Interviewer: The target is the cytochrome bc1 complex Rieske iron-sulfur subunit from Actinomycetes: MTLPATRRTVLLATGGAAAALTAACSNYGDSNSSSSSSEKSSAAAGRELAKTTDIPVGGGKIFADEKVVVTQPTKDDFKAFSAICTHMGCTVAKVADGTIDCPCHGSKYHIADGSVAHGPAPKPLPAEQITVAGGVIKLA

The starting binder is this nanobody: QLQLVESGGGLVQAGGSMRLSCAASRNVLILEMGWHRQAPGKQRELVAKIMYGKIEYADSVKGRFTISRDNTKNTVYLQMNSLKVEDTAVYYCAAYDFQDDKTYWGQGTQVTVSS

Here is the predicted structure of the unmutated complex.
């Protein structure tokens, strides 16, 4: 133990503060919830989504676990968008014929910029940040 | 590759209940999941299918069968109530993937309803 004085020590300096006691060992108590903190989408940041060769030119691919769709509108031009439809929150399920298609109510979005091609969705798909290097696509 | 494994079949008396499960080898959120059945000497027929909140049932099972899914377990269920002898069949889990235009099938599980 690096803090032998603690027991007698802080106990009491009164300000009760139990404060010290546990905080010092900190990450343990905090980190018991750390596995929950992985629910933050940023936990997927930096992980490889795909090779560039996995994304059709003039098309795209949906990554349901990451809730992202990656498109390649023209050769070597990669875009990424939220896969969450802006109408009622369904995940998009198909990329075909230049659009990203939601199966719930027929919304479609352009692969180039995520803009609405066909309602009822009221707004574009939000852009997602990716990096493309060495033939590998990663979430930023 | 998507693999589907059915379980829960067996023998049950008419009027009874049974629940089938279909475990998938990967995320099924964006797949159209369903159950089909094939009775002896008959063609395979749709029983139920689900895509998000859109559910379709064959007329012969409406009000008696319920399809549901648990996406955290990549599993689809068929709750079968008020079973009849004519529900006897091999039940197959199916998944349609819009991205590759393929239907994936399980091996089937036998359900036998005795009177």

Designer: All the structures and binding changes here are computed predictions, not measurements.

Interviewer: Numbering sequentially along each chain, the first trial is N27E+F98V. The binder's Asn27, in CDR1, touches and hydrogen-bonds to target Asp65, while Phe98, in CDR3, rests against target Lys94. What's the verdict?

Designer: Unfavourable, with much weaker predicted binding. The variant has no reliable placement on the target. Glutamate may repel Asp65, and valine may be too short to reach Lys94, but their effects can't be separated.

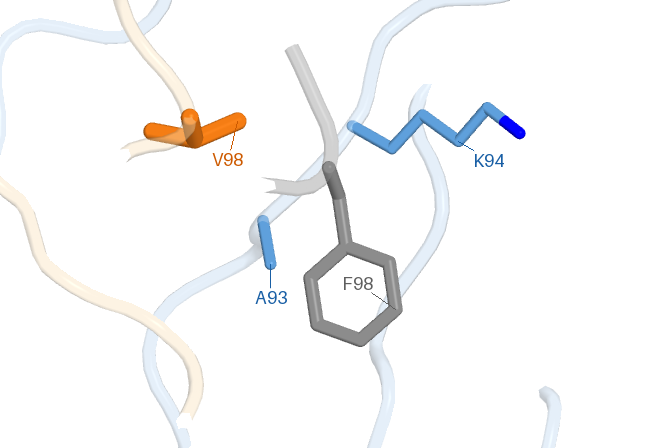
F98V is overlaid on the earlier pose, with the old side chain gray, the new one orange, and target Ala93 and Lys94 blue. The close-ups each come from a single predicted structure, whose polar contacts are dashed; the discussion ignores those that don't recur across predictions.

Interviewer: Gln99, in the binder's CDR3, lies against target Ile62 and hydrogen-bonds to its backbone. Is binding impaired by Q99F?

Designer: Yes, severely, in the prediction, and no clear pose emerges. Phenylalanine's side chain can't make that hydrogen bond, which probably contributes.

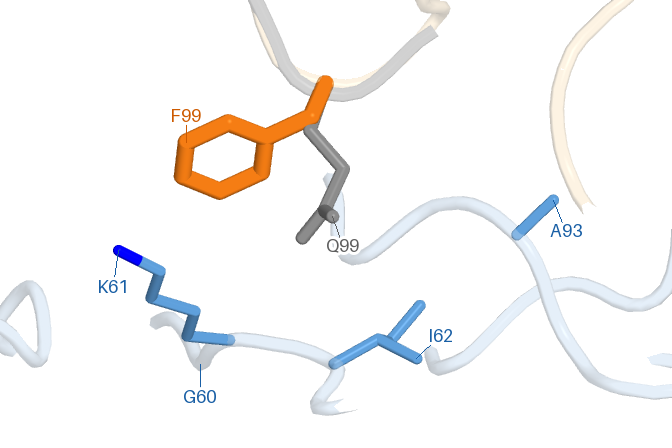
Q99F is overlaid on the earlier pose near target Lys61 and Ile62.

Interviewer: Y52R+F98L+Q99I changes both those CDR3 residues and Tyr52 in CDR2, which touches target Cys90, Thr91, Pro103 and Cys104 and hydrogen-bonds to Thr91's backbone. Is the interaction likely to be reinforced?

Designer: No, likely badly undermined, with no dependable new contacts. Arginine's charge may suit that uncharged patch poorly, though either CDR3 edit could also be responsible.

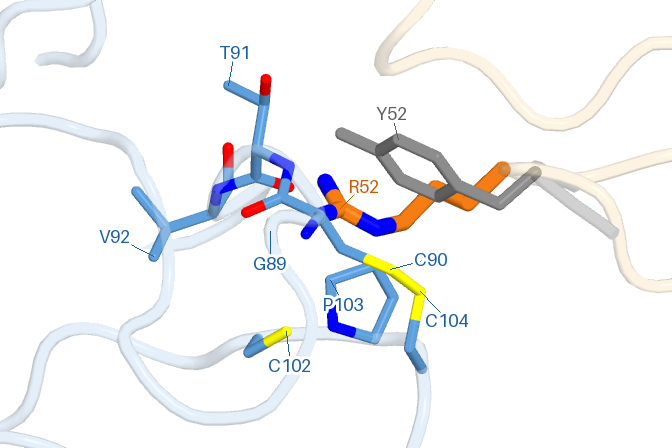
Y52R is overlaid on the earlier pose among target Cys90, Thr91, Pro103 and Cys104.

Interviewer: Binder Phe98 leans on target Lys94, while Asp101, also in CDR3, has no steady partner. Tighter or looser binding after F98E+D101Y?

Designer: Much looser, as modelled, and the placement is uncertain. Glutamate might seem a natural partner for lysine, but losing the ring's nonpolar surface could cost more. D101Y may contribute too.

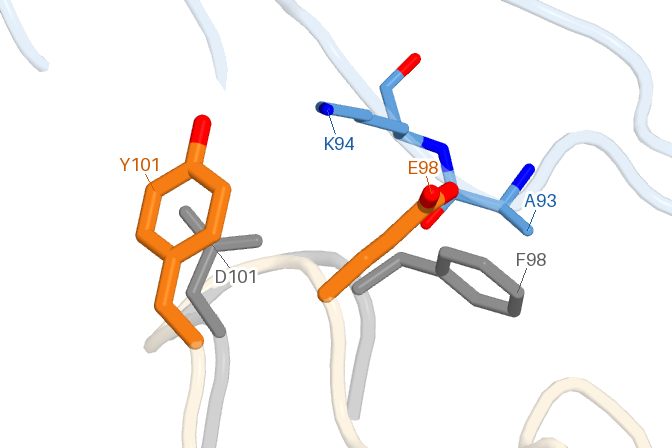
F98E+D101Y is overlaid on the earlier pose beside target Ala93 and Lys94.

Interviewer: In the binder's CDR1, Leu29 grazes target Thr91, Ile30 nestles among target Ile62, Ala64, Thr91 and Ala93, and Leu31 makes no lasting contact. Should L29R+I30L+L31I keep, gain or lose binding?

Designer: It's likely to lose a great deal, and no pose is convincing. The patch may prefer isoleucine's branching to leucine's, although the added charge or the edit at 31 could matter as much.

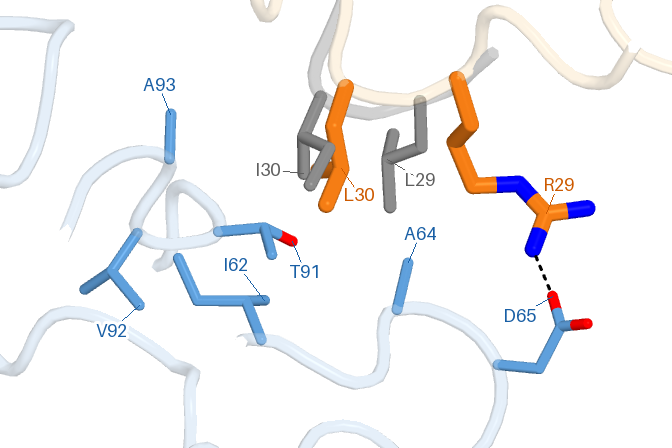
L29R+I30L is shown with target Ile62, Ala64, Thr91 and Ala93.

Interviewer: What's the verdict on D101R alone, replacing the binder's unpartnered aspartate?

Designer: Unfavourable: computed binding is far weaker, with no settled pose. No lost contact explains it, but target Lys94 is nearby and plausibly repels another positive charge.

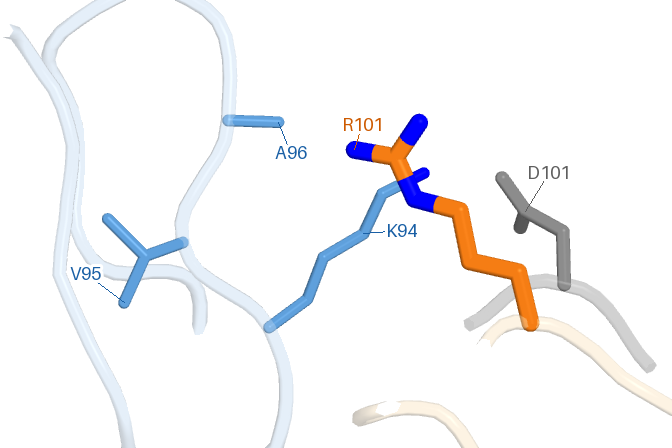
D101R is overlaid on the earlier pose near target Lys94, Val95 and Ala96.

Interviewer: Binder Asn27 bonds to target Asp65, Tyr52 covers the target's Cys90 patch, and Lys54, in CDR2, hydrogen-bonds to target Pro103's backbone. Is binding impaired by N27H+Y52W+K54H?

Designer: Yes, it's predicted to be heavily impaired, and the new contacts are unresolved. Tryptophan may crowd the patch, and the histidines may not reproduce the old hydrogen bonds.

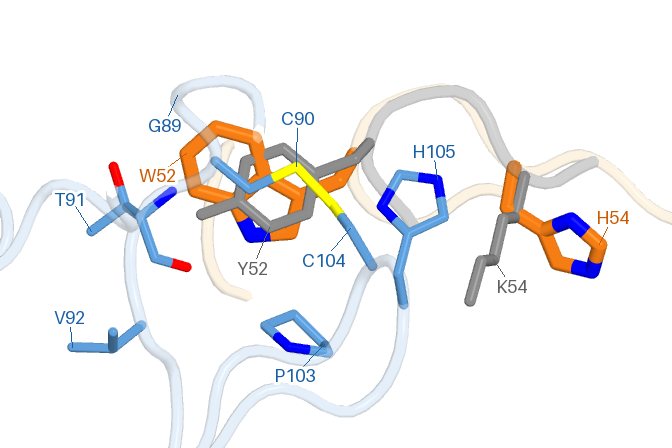
Y52W+K54H is overlaid on the earlier pose near target Cys90, Thr91, Pro103 and Cys104.

Interviewer: N27I+Y52N+Q99V replaces the residues that hydrogen-bond to target Asp65, Thr91 and Ile62, respectively. Is that likely to reinforce the interaction?

Designer: No, it likely undermines it greatly, leaving no trustworthy pose. Isoleucine and valine can't form side-chain hydrogen bonds, whereas asparagine can. With the edits combined, this says little about any single one.

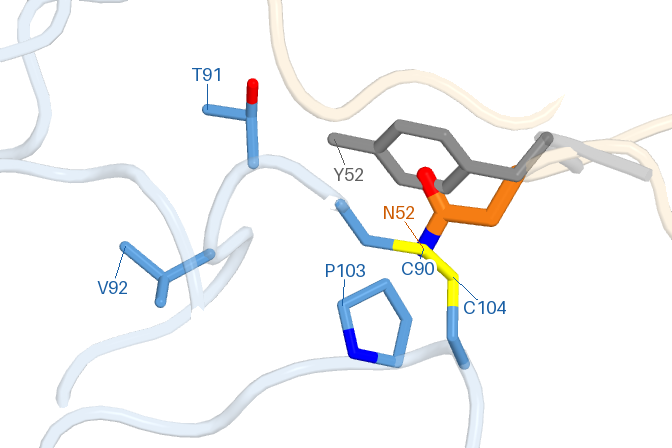
Y52N is overlaid on the earlier pose beside target Cys90, Thr91 and Cys104.

Interviewer: N27Q+Y52D+Q99Y changes those same hydrogen-bonding residues. Tighter or looser?

Designer: Far looser in the prediction, without a definite placement, so the starting sequence remains the working design. Burying aspartate's charge could be costly, and tyrosine may fit poorly where glutamine meets the target's backbone.

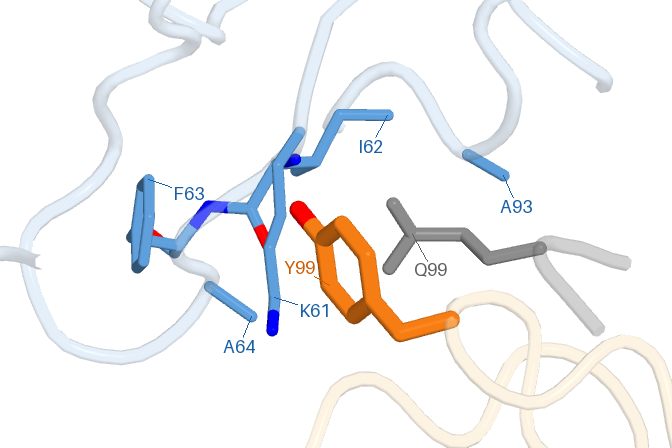
Q99Y is overlaid on the earlier pose near target Ile62, Ala64 and Ala93.

Interviewer: Gly53, in the binder's CDR2, has no stable contact with the target. Is G53Y expected to keep, gain or lose binding?

Designer: Likely to gain binding, and it becomes the working design. Tyr53 lies against target Cys90 and hydrogen-bonds to His105, apparently filling space that glycine leaves empty. CDR3's contacts shift too: Phe98 reaches target Pro103, and Gln99 leaves target Ile62 to touch Lys94 and bond to Val95's backbone.

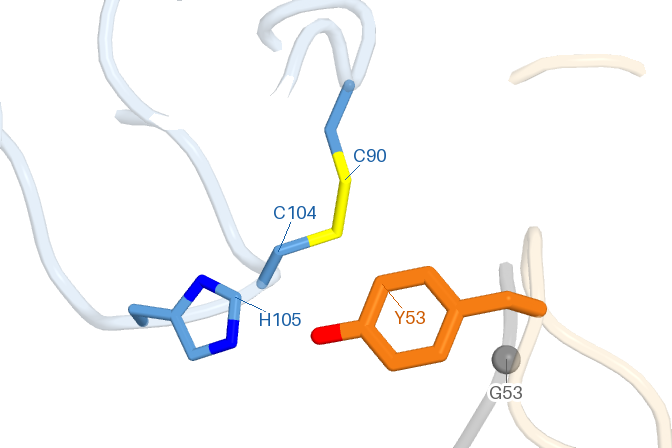
G53Y is shown with target Cys90, Cys104 and His105.

Interviewer: Binder Lys54 now hydrogen-bonds to the backbone of target Cys104. What's the verdict on K54M?

Designer: Unfavourable, with much weaker binding expected and no reliable pose. Methionine keeps a long side chain but lacks the amino group, so that bond may be important in this design.

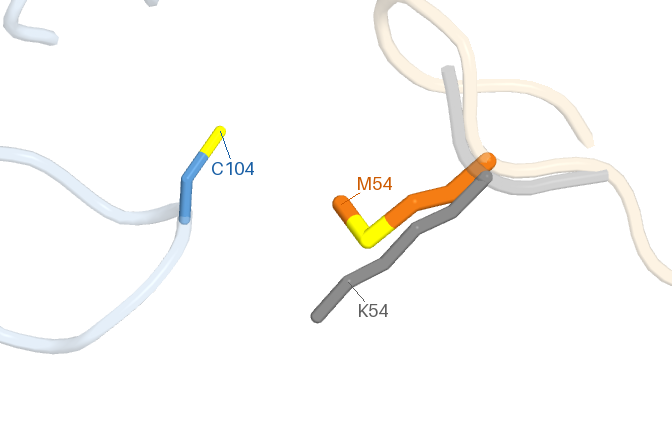
K54M is overlaid on the earlier pose beside target Cys104.

Interviewer: Is binding impaired by Q99M, replacing the glutamine that meets target Lys94 and Val95's backbone?

Designer: Yes, sharply, as modelled, and the binder's position becomes unclear. Methionine is about glutamine's size, which suggests the hydrogen-bonding amide is what counts. That also fits Q99F.

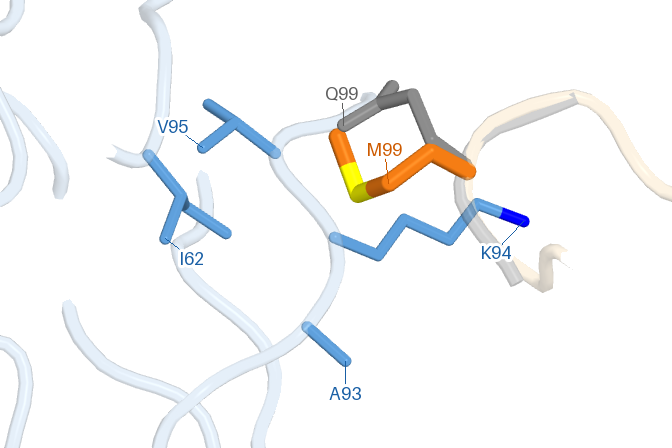
Q99M is overlaid on the earlier pose near target Lys94 and Val95.

Interviewer: Binder Ile30 still sits among target Ile62, Ala64, Thr91 and Ala93, and binder Tyr53 meets Cys90 and His105. Is I30V+Y53T likely to reinforce the interaction?

Designer: No, it's likely to undermine it severely. No credible pose remains. Both side chains shrink, so lost packing at either site is a reasonable guess.

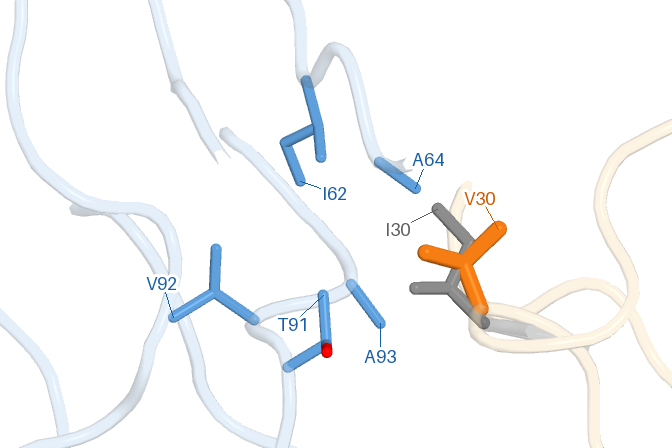
I30V is shown among target Ile62, Ala64, Thr91 and Ala93.

Interviewer: In CDR2, Met51 touches target Pro103, Tyr52 spans the target's Cys90 patch, and Lys54 bonds to target Cys104. Tighter or looser after M51I+Y52H+K54P?

Designer: Much looser, by the computation, with no contacts I can trust. Proline removes lysine's hydrogen bond and restricts the backbone, possibly distorting the loop, but the other edits may share the blame.

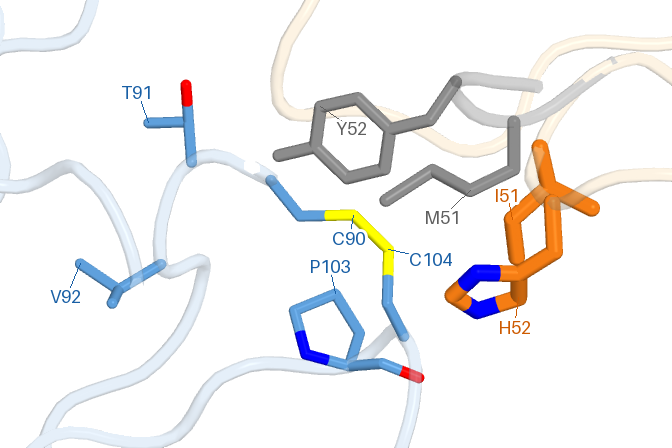
M51I+Y52H is overlaid on the earlier pose near target Cys90, Thr91, Pro103 and Cys104.

Interviewer: Binder Leu29 now rests on target Ala64, and binder Phe98 on Ala93 and Pro103. Would you expect L29S+F98D to keep, gain or lose binding?

Designer: Likely to lose it by a wide margin, with no well-defined pose. Both edits put small polar groups against nonpolar surface, which probably sacrifices hydrophobic packing.

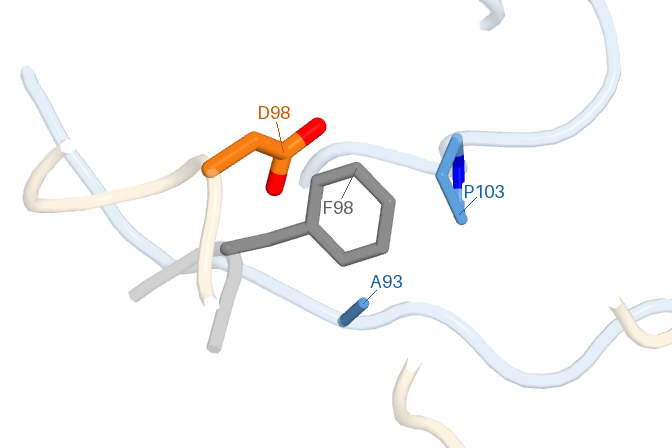
F98D is overlaid on the earlier pose beside target Ala93 and Pro103.

Interviewer: Binder Met51 touches target Pro103, while Tyr52 contacts target Cys90, Thr91, Pro103 and Cys104. What's the verdict on M51L+Y52N?

Designer: Favourable: predicted binding improves greatly, and both edits join the working design. Leu51 touches target Pro103 and Cys104. Asn52 fits against both cysteines and retains the hydrogen bond to Thr91's backbone. Binder Lys54 adds packing against Cys104, while binder Ile30 loses touch with Ala64.

A smaller residue making the same bond may let the loop sit more snugly, though neither edit is tested alone. Y52N also appears in an earlier losing combination, so its surroundings seem to matter.

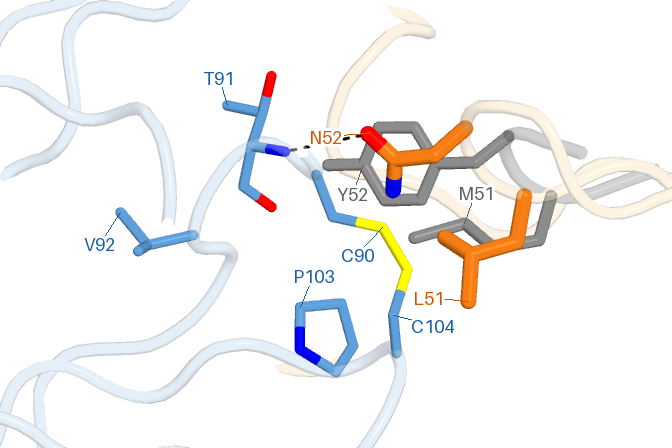
M51L+Y52N is shown with target Cys90, Thr91, Pro103 and Cys104.

Interviewer: Binder Asn27 hydrogen-bonds to target Asp65, Lys54 touches and bonds to target Cys104, and Glu56, in CDR2, has no consistent contact. Is binding impaired by N27S+K54M+E56D?

Designer: Not at all; it's predicted to be enhanced, and this becomes the working design. Ser27 only brushes Asp65, Met54 rests on Cys104 without the hydrogen bond, and Asp56 has no steady partner. Elsewhere, binder Leu29 gains contact with target Thr91, and binder Asp101 forms a salt bridge with target Lys94.

Those gains may outweigh the lost bonds, but the contacts don't reveal which edit helps. Since K54M alone fares badly in the earlier design, its tolerance here may depend on the remodelled CDR2 or the accompanying edits.

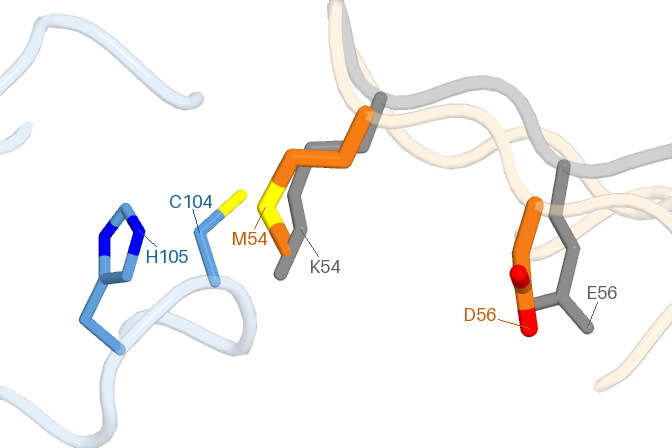
K54M+E56D is shown with target Cys104 and His105.

Interviewer: Binder Asn52 meets target Cys90, Cys104 and Thr91's backbone, and Tyr53 now lies on target Met88 and Cys90. Is N52I+Y53W likely to reinforce the interaction?

Designer: No, likely to undermine it badly. There's no convincing pose, and the working design stands. Isoleucine gives up the side-chain hydrogen bond, and tryptophan may be too bulky; either could explain the loss.

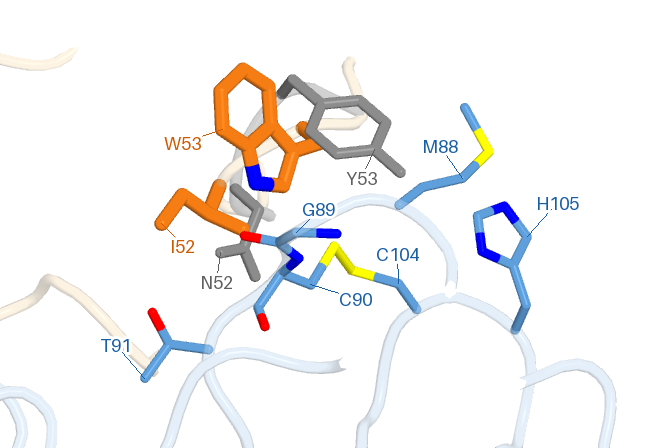
N52I+Y53W is overlaid on the earlier pose near target Met88, Cys90, Thr91 and Cys104.

Interviewer: Which design comes out best overall?

Designer: The one carrying N27S+M51L+Y52N+G53Y+K54M+E56D. Its interface is confidently modelled, and its predicted binding is far better than the start's: QLQLVESGGGLVQAGGSMRLSCAASRSVLILEMGWHRQAPGKQRELVAKILNYMIDYADSVKGRFTISRDNTKNTVYLQMNSLKVEDTAVYYCAAYDFQDDKTYWGQGTQVTVSS

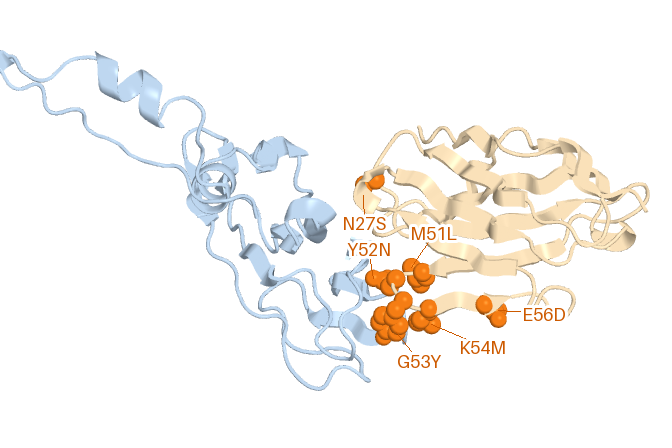
The whole final complex shows the target in pale blue and the binder in pale orange, with side chains that differ from the start as orange spheres.

Interviewer: What does this target want from a binder?

Designer: The predictions favour nonpolar packing supported by hydrogen bonds to the target's backbone. In CDR2, that means leucine at 51 against target Pro103 and Cys104, a compact asparagine at 52 bonding to target Thr91, and tyrosine at 53 over target Met88 and Cys90. That tyrosine is the only gain traced to a single edit. Position 54 takes a long side chain against target Cys104, with methionine tolerated only in some settings.

In CDR1, they favour keeping nonpolar Leu29 and Ile30 on the patch formed by target Ala64, Thr91 and Ala93. In CDR3, they favour Phe98's ring on target Ala93 and Pro103, Gln99's amide at target Val95's backbone, and Asp101's negative charge beside target Lys94.

The clearest things to avoid are a nonpolar residue at binder position 99 and a positive charge at 101. Replacing Ile30 or Phe98, or putting tryptophan at 52 or 53, also looks risky, though that evidence comes only from combined edits.